# Side-chain swaps in a nanobody against a CesT family protein

A phenylalanine, set beside a methionine in a short loop, marks this site on a Tir chaperone protein (CesT) family protein from Sphingomonadales. The binder is a 122-residue nanobody. Every structure and every shift in binding described here comes from computation, and none has been checked by experiment.

Target sequence: MFPRIREITDAFGGRLRVSVEEHPSGALIVVERPDLGGRPRILLDGYGVDVLAGYIMSARLSVPQGLPDEHVDGMFATRFRLDLDPSAALVLSQEGAASLEIAAPFWDRLYAELCIVAAHARELTRRAEARIH

Starting binder: EVQLVESGGGLVQPGRSLTLSCAASGFTVRYNLMGWYRQAPGKQRELVALISYESTSYADSVKGRFTISRDNAKNSIYLQMNSLRPEDTALYYCAKGNFLWDDGEEVKVLYWGQGTQVTVSS

Predicted complex (target, then binder):
């Protein structure tokens, strides 16, 4: 059985959750911090997840030099930014949502989880379209 | 600069078909959330169909009759309208927008085309 929810925990109790939700316009990938007040969350379609995964790889190679912001304009308008001060972190933001910060120790595991979840989301969309036809 | 240009509207008899086109510039249709809306005289503008990177969806009133599609090479979207009825008479708009973050169900439209008139009558 392919899990819809995957969670990453760091040594300090931080939790980063990646999950898949069904949506009429295509499966959504949700990235959230369930350990924080307000439980900040970012919604991505499959395209946005692919861009985020690529941005993580670029960020790993670009510390300490920096990396330009990435803008994704799919189902949700999303900005990815690399902060280097005080330490390396990715900042994900969507209009109207609280920003979601992902410290560098999460990046490798997040990248792996995004690849798995993106593949699962594509399969869910493909199955839904087959049932309609 | 984002621009959306609709074409293909006209006068048709009930039961016939019509294809609307929307040529986009300033962005790539392939990855973006786009749709067709329509506004009949005296009524509010309503969603007809949406197309995203991965999927399509339709208003109940047009399911099975209308098909939204995309041609990435021409950077265009289309609305194939079959089995047209007089109640489909409206000004049809191409739109580009995003879902609102908080529920993912409501679309905030950022750009509208000028509209193309579809009239279905005997």
């Amino acid at each position: 059985m392919f899990p819809r929810i995957r969670e990453i925990t760091d040594a300090f109790g931080g939790r980063l959750r990646v999950s898949v939700e069904e949506h009429p316009s295509g499966a959504l990938i949700v990235v959230e911090r369930p350990d924080l007040g307000g439980r900040p969350r970012i919604l991505l379609d499959g395209y946005g997840v692919d861009v985020l995964a690529g941005y993580i790889m670029s960020a790993r190679l670009s510390v300490p030099q920096g990396l330009p912001d990435e803008h994704v304009d799919g189902m949700f308008a999303t900005r990815f930014r690399l902060d280097l001060d005080p330490s390396a972190a990715l900042v994900l933001s969507q209009e109207g949502a609280a920003s979601l910060e992902i410290a560098a120790p999460f990046w490798d595991r997040l990248y792996a989880e995004l690849c798995i979840v993106a593949a699962h989301a594509r399969e869910l969309t493909r199955r839904a379209e087959a049932r309609i036809h | 600069e984002v621009q959306l240009v609709e074409s293909g509207g006209g006068l048709v008899q009930p039961g016939r078909s019509l294809t609307l086109s929307c040529a986009a510039s300033g962005f790539t249709v392939r990855y973006n959330l786009m749709g067709w809306y329509r506004q009949a005289p005296g009524k509010q503008r309503e969603l007809v169909a949406l197309i995203s990177y991965e999927s399509t969806s339709y208003a109940d009133s047009v399911k099975g009759r209308f098909t939204i599609s995309r041609d990435n090479a021409k950077n265009s979207i289309y609305l194939q309208m079959n089995s047209l009825r007089p109640e489909d008479t409206a000004l049809y708009y191409c739109a580009k927008g995003n879902f609102l973050w908080d529920d993912g169900e409501e679309v905030k439209v950022l750009y509208w085309g000028q509209g193309t008139q579809v009239t279905v009558s005997s």

Numbering runs sequentially along each chain and follows no antibody scheme. Each mutant is built on the running best, initially the starting binder, and all swaps are in the binder.

## Leu33→Asp and Thr56→Val

Leu33 in CDR1 grazes target Gly74 and Met75, while Thr56 in CDR2 just reaches target Pro24. The binder carrying both swaps is predicted to fall far short of the running best.

No reliable pose emerges. Placing a charge beside the target's methionine may be costly, but the two swaps cannot be judged separately.

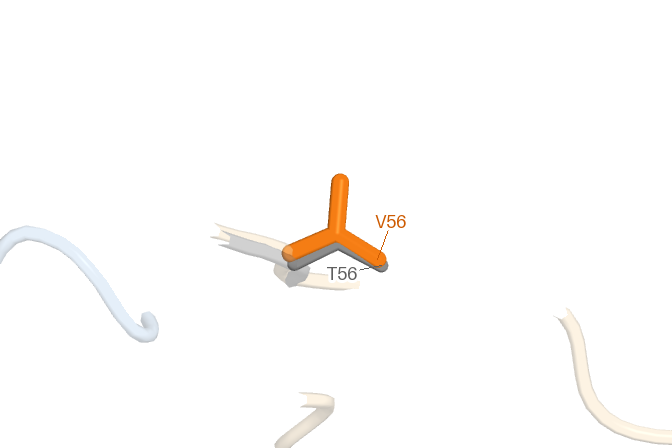
Thr56→Val, overlaid on the earlier pose, with the old side chain gray and the new one orange; target residues, blue in close-ups, are too distant to appear. Here and below, any dashes link polar atoms that lie close in one sampled model; the description keeps to bonds found in a majority of the models.

## Ser52→His and Phe99→Leu

Ser52 in CDR2 hydrogen-bonds to the target's Ser25 backbone and touches its Met75. Phe99 in CDR3 nestles among target His23, Ser25, Met75 and Phe76, pairing backbones with Met75. Once both swaps are in the sequence, predicted affinity is far lower.

The mutant cannot be placed with confidence. Leucine may fill the ring's space poorly, or histidine may crowd the serine's position.

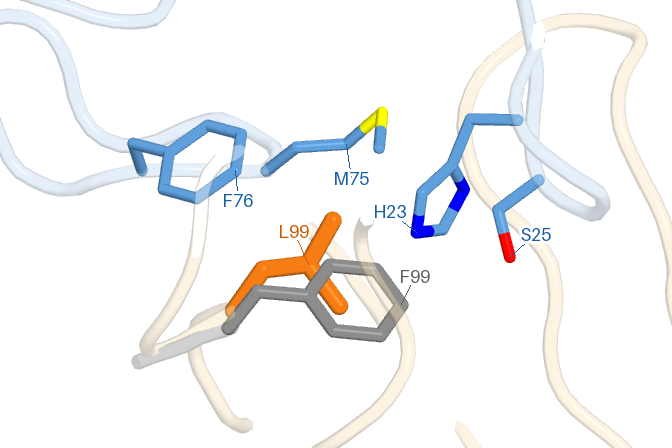
Phe99→Leu, overlaid on the earlier pose, with target His23, Ser25, Met75 and Phe76.

## Trp101→Thr

Trp101 in CDR3 rests against target Gly96 and Ala97. Relative to the running best, threonine greatly weakens the modelled association.

There is no dependable pose to inspect, but this swap alone is responsible. A small, β-branched residue may give up the indole's packing without holding the loop in a useful shape.

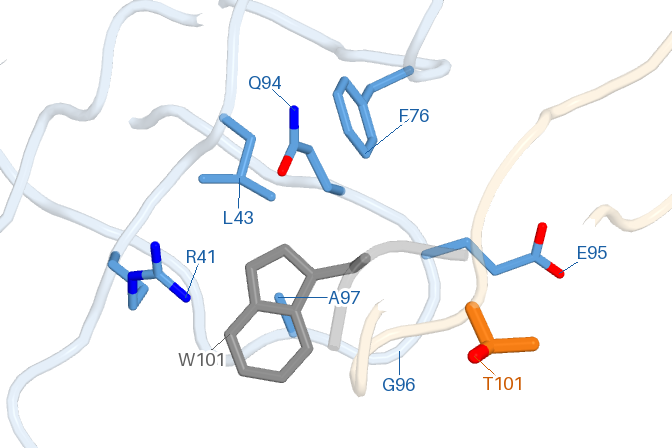
Trp101→Thr, overlaid on the earlier pose, with target residues including Gly96 and Ala97.

## Gly104→Pro and Glu105→Tyr

In CDR3, the Gly104 backbone hydrogen-bonds to target His23, which Glu105 only brushes. The predicted effect of this mutant is a large improvement in binding, and it becomes the running best.

Pro104 keeps the bond and meets target Leu28, Leu43 and Phe76, while Tyr105 lies against target His23 and Pro24. Binder Glu54 gains a hydrogen bond to the target's Ala27 backbone, and binder Ser52 loses its packing against target Met75. Added nonpolar burial and a stiffer loop probably help, though neither swap can claim the gain alone.

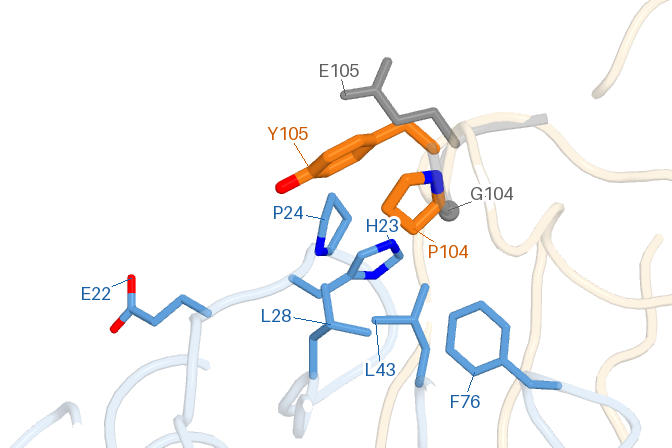
Gly104→Pro and Glu105→Tyr with target Glu22, His23, Pro24, Leu28, Leu43 and Phe76.

## Asn32→Lys

Asn32 in CDR1 leans on target Asp73. With lysine in place, the binder is predicted to outperform the running best, and the swap is carried forward.

Lys32 touches the same aspartate, while binder Asn98 loses contact with target Ala77. No new salt bridge appears, so the benefit may come from looser attraction between opposite charges.

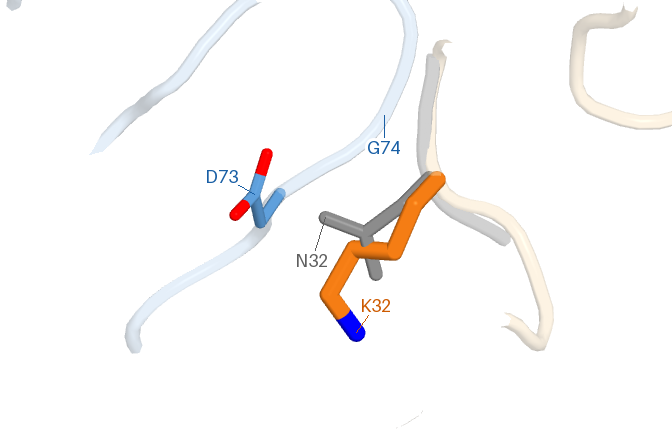
Asn32→Lys beside target Asp73 and Gly74.

## Tyr53→Phe and Ser57→Thr

In CDR2, Tyr53 sits against target Tyr47, and Ser57 skims target Pro24 and Ser25. Carrying both swaps, the binder roughly matches the running best in predicted binding, and neither is kept.

Phe53 contacts target Gly46 and Tyr47, and Thr57 settles against target Pro24. The ring at binder position 53 seems to do its job without the hydroxyl.

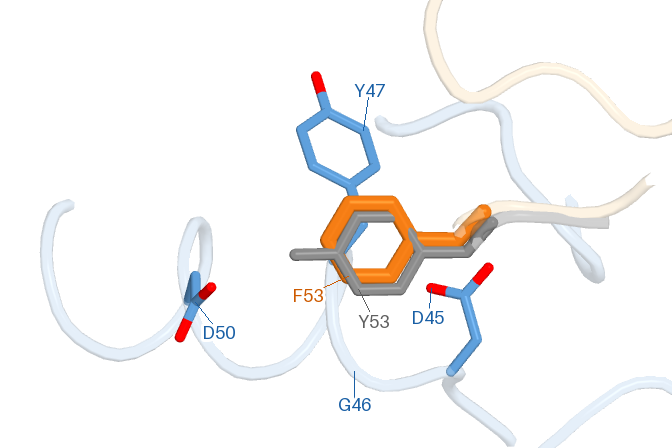
Tyr53→Phe with target Asp45, Gly46, Tyr47 and Asp50.

## Leu33→Glu and Asp102→Gly

Leu33 now rests on target Met75, and Asp102 in CDR3 lightly touches target Arg41. Once these swaps are made, affinity is expected to be far lower.

No trustworthy pose results. Glutamate may suit the nonpolar methionine poorly, and glycine may loosen CDR3 while removing a charge near the arginine.

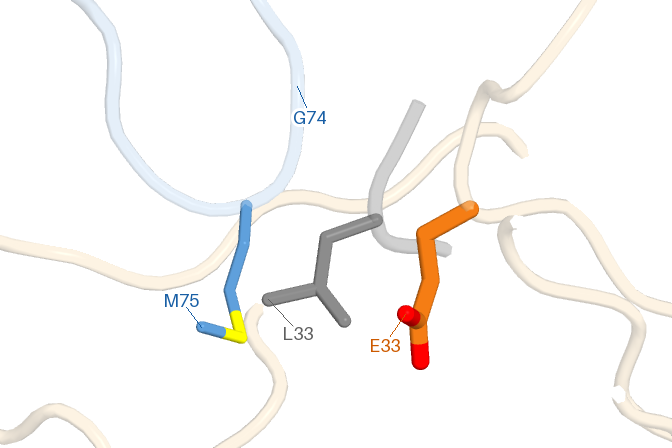
Leu33→Glu beside target Gly74 and Met75.

## Asn98→Trp and Pro104→Phe

Asn98 in CDR3 hydrogen-bonds to the target's Asp73 and Gly74 backbone and touches its Phe76. Pro104 covers target Leu28, Leu43 and Phe76. Relative to the running best, the pair sharply weakens the computed association.

Trp98 still bonds to target Asp73 but loses Gly74. Phe104 retains the proline's contacts, while binder Trp101 shifts from target Gly96 toward Arg41 and Leu43. Contacts remain plentiful, so the cost may lie in fitting two bulky rings into a loop that has lost its proline.

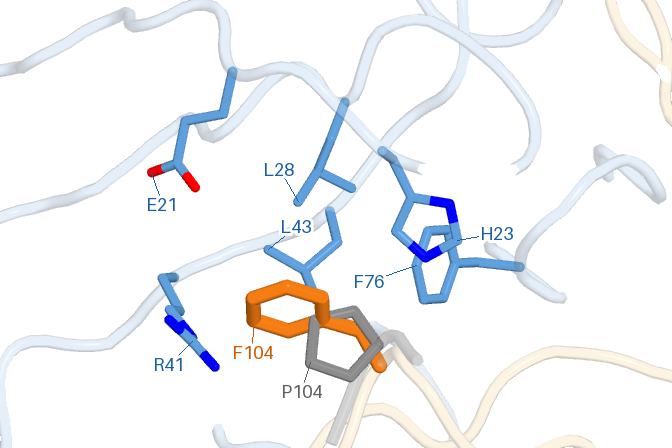
Pro104→Phe with target residues including His23, Leu28, Leu43 and Phe76.

## Tyr31→Trp and Phe99→Trp

Tyr31 in CDR1 contacts target Tyr47, and Phe99 sits between the target's His23 and Met75 segments. What this mutant does to predicted binding is reduce it severely.

Trp31 scarcely reaches target Tyr47, and Trp99 loses the backbone pairing with target Met75. Binder Lys96 and Asn98 lose their salt bridge and hydrogen bond to target Asp73, and binder Ser52 its bond to target Ser25. An oversized ring at 99 could be prying these apart, although Trp31 may contribute.

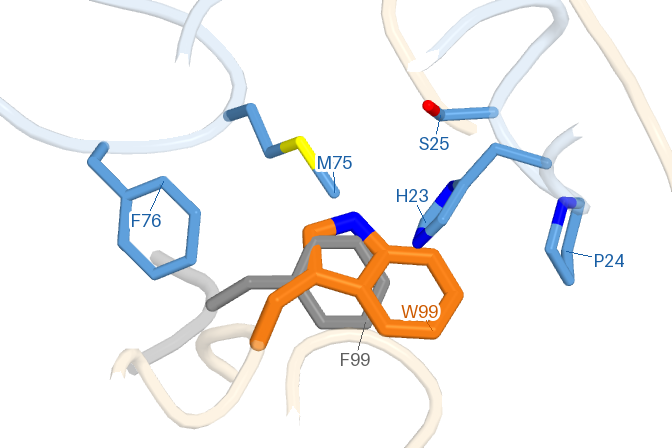
Phe99→Trp with target His23, Pro24, Ser25, Met75 and Phe76.

## Leu33→Ile and Tyr105→Met

Leu33 touches target Met75, and Tyr105 lies across target His23 and Pro24. With both swaps in place, the binder is predicted to trail the running best by a wide margin.

Ile33 contacts target Gly74 and Met75, while Met105 keeps only target Pro24. Binder Asn98 leaves target Phe76, though binder Tyr53 gains a hydrogen bond to target Asp50. Losing the ring against the histidine is a plausible cause, as is isoleucine's different branching.

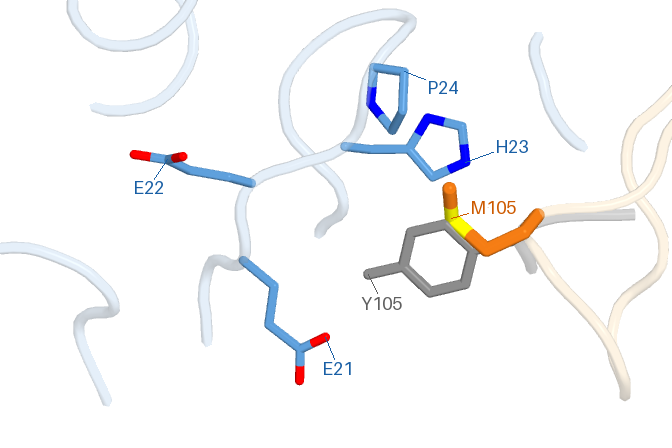
Tyr105→Met with target Glu21, Glu22, His23 and Pro24.

## Ser55→Gly and Asn98→Val

Ser55 in CDR2 rests on target Ser25, and Asn98 bonds to target Asp73 and Gly74. The binder bearing these swaps is modelled as binding far more weakly than the running best.

Gly55 only grazes target Ser25 and Glu129. Val98 touches target Met75, Phe76 and Ala77, but its side chain cannot hydrogen-bond. Nonpolar bulk beside the aspartate may be unfavorable, and glycine may slacken CDR2.

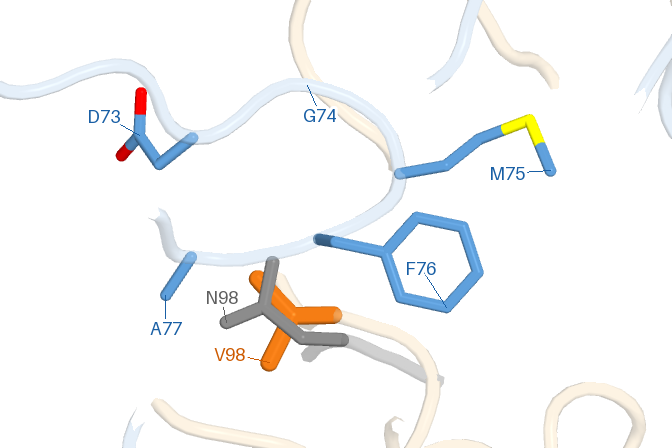
Asn98→Val beside the target stretch from Asp73 to Ala77.

## Leu50→Asp and Phe99→Gly

Leu50 in CDR2 brushes target Ser25, while Phe99 fills the space among target His23, Ser25, Met75 and Phe76. Once both are replaced, computed affinity drops steeply.

The mutant has no convincing pose. Removing the ring probably leaves a cavity, and the new carboxylate may add a desolvation cost.

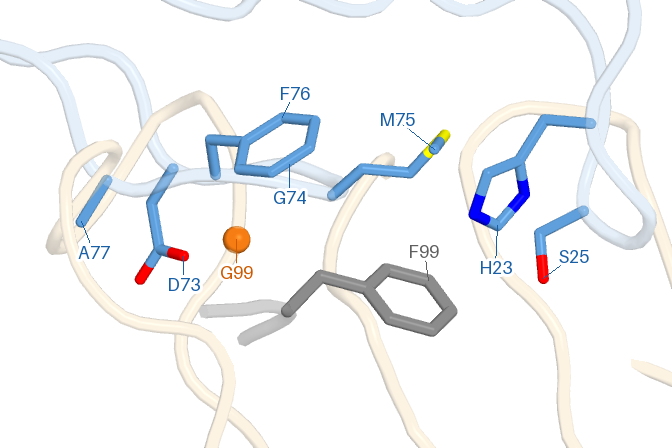
Phe99→Gly, overlaid on the earlier pose, with target residues including His23, Ser25, Met75 and Phe76.

## Asn98→Ser and Trp101→Pro

Asn98 bonds to target Asp73 and Gly74. Trp101 lies on target Gly96 and Ala97, its backbone bonded to target Arg41. Relative to the running best, these swaps leave the predicted association about the same, and the mutant is set aside.

Ser98 makes only glancing contacts. Pro101 keeps the backbone bond and meets target Gln94, while binder Pro104 loses target Leu28. Either the asparagine's bonds are dispensable when its replacement is small and polar, or a proline-stiffened loop offsets their loss.

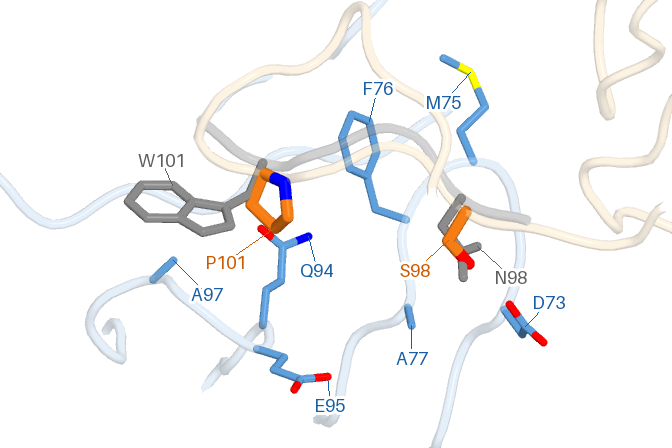
Asn98→Ser and Trp101→Pro with target residues including Asp73, Phe76, Gln94 and Ala97.

## Phe99→Tyr

Phe99 contacts target His23, Ser25, Met75 and Phe76. Adding a hydroxyl does essentially nothing to predicted binding, so phenylalanine stays.

Tyr99 preserves those contacts and the backbone pairing, and adds a hydrogen bond to target Ser25. Binder Glu54 also reaches target Gly26. The new bond may merely repay the cost of taking the hydroxyl out of water.

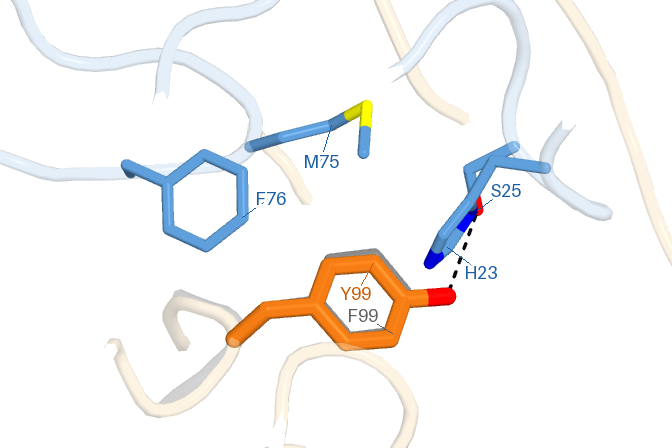
Phe99→Tyr with target His23, Ser25, Met75 and Phe76.

## Lys32→Asn and Asn98→Leu

Lys32 touches target Asp73, and Asn98 bonds to both that residue and target Gly74. With these swaps in place, the binder is predicted to underperform the running best badly.

Asn32 makes only faint contact, and Leu98 rests on target Phe76 and Ala77 without hydrogen bonds. Undoing the lysine's gain probably explains part of the loss, and a nonpolar residue at 98 may explain the rest.

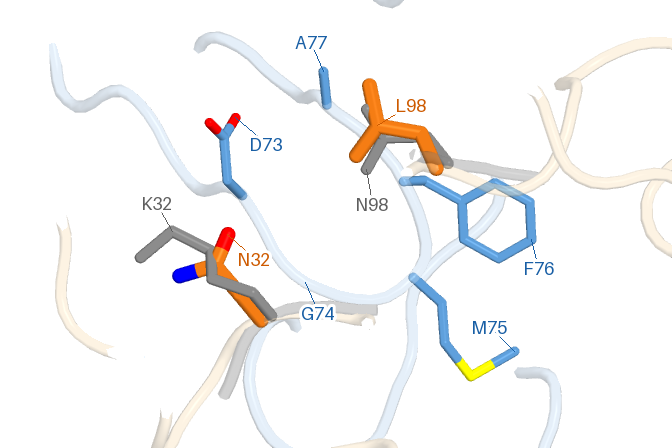
Lys32→Asn and Asn98→Leu beside the target stretch from Asp73 to Ala77.

## Tyr31→Lys and Ser55→Asp

Tyr31 sits against target Tyr47, and Ser55 against target Ser25. Carrying both swaps, the binder falls below the running best in predicted binding.

Both new residues keep the same partners, so the contacts do not explain the decline. Lysine may be a poor substitute for ring-to-ring packing, or aspartate may be repelled by nearby target Glu129.

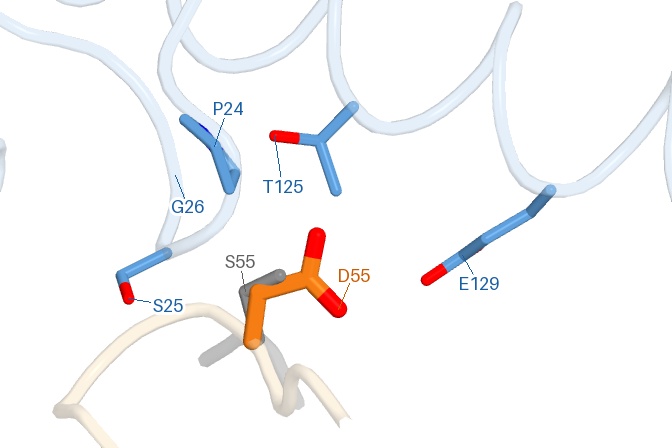
Ser55→Asp with target Pro24, Ser25, Gly26, Thr125 and Glu129.

## Ser55→Leu and Trp101→Pro

Ser55 touches target Ser25, and Trp101 covers target Gly96 and Ala97. Once these swaps are in the sequence, predicted affinity is higher, and the mutant becomes the running best.

Leu55 spans target Ser25 and Gly26 and reaches the target helix at Thr125, Ala128 and Glu129. Pro101 contacts target Gln94 and Ala97 and retains the backbone bond to target Arg41. Binder Glu54 and Asn98 also gain packing. Leucine's reach is a plausible source of the improvement, but proline may share in it.

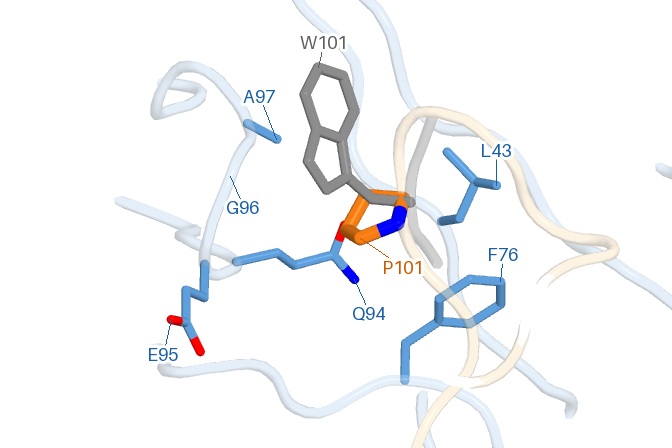
Trp101→Pro with target Leu43, Phe76 and Gln94 through Ala97.

## Lys96→Phe and Pro101→Gly

Lys96 in CDR3 forms a salt bridge with target Asp73, and Pro101 rests on target Gln94 and Ala97. Relative to the running best, the pair weakens the predicted association and is not kept.

Phe96 touches the aspartate without pairing its charge. Gly101 trades the bond to target Arg41 for a backbone bond to target Glu95, and binder Asp102 pairs with target Gly96. Binder Glu54 and Pro104 lose contacts. The missing salt bridge, a more flexible loop, or both could account for the decline.

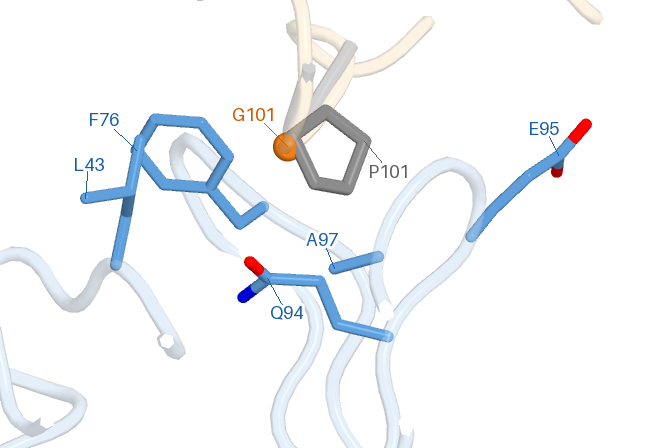
Pro101→Gly with target Leu43, Phe76, Gln94, Glu95 and Ala97.

## Asn32→Lys, Ser55→Leu, Trp101→Pro, Gly104→Pro and Glu105→Tyr

The best design overall combines these five swaps. It has a confidently modelled interface and is predicted to bind far better than the starting binder.

Final binder: EVQLVESGGGLVQPGRSLTLSCAASGFTVRYKLMGWYRQAPGKQRELVALISYELTSYADSVKGRFTISRDNAKNSIYLQMNSLRPEDTALYYCAKGNFLPDDPYEVKVLYWGQGTQVTVSS

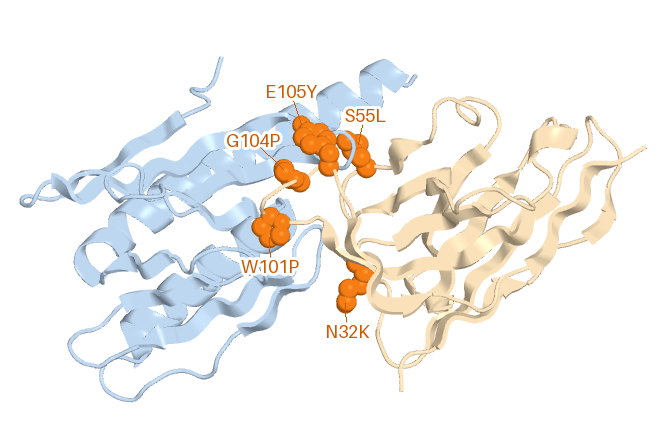
The whole final complex, with the target pale blue, the binder pale orange and side chains that differ from the start as orange spheres.

The predictions favor an interface carried by CDR3 around target His23, Met75 and Phe76. Binder position 99 suits phenylalanine or tyrosine. Proline at 104 with tyrosine at 105 covers the target's Leu28, Leu43 and Phe76 patch along with its His23 and Pro24. Position 101 accepts tryptophan or proline, and the latter does well alongside a leucine at 55 that reaches the target helix.

Around target Asp73, they favor lysines at binder positions 32 and 96 and a compact polar residue at 98. Aromatic rings at binder positions 31 and 53 suit target Tyr47.

The clearest swap to avoid is threonine at 101. Other warnings come from paired swaps and are less certain: leucine, glycine or tryptophan at 99; valine, leucine or tryptophan at 98; and aspartate, glutamate or even isoleucine in place of Leu33. Overall, the predictions favor added packing where it leaves the existing polar contacts intact.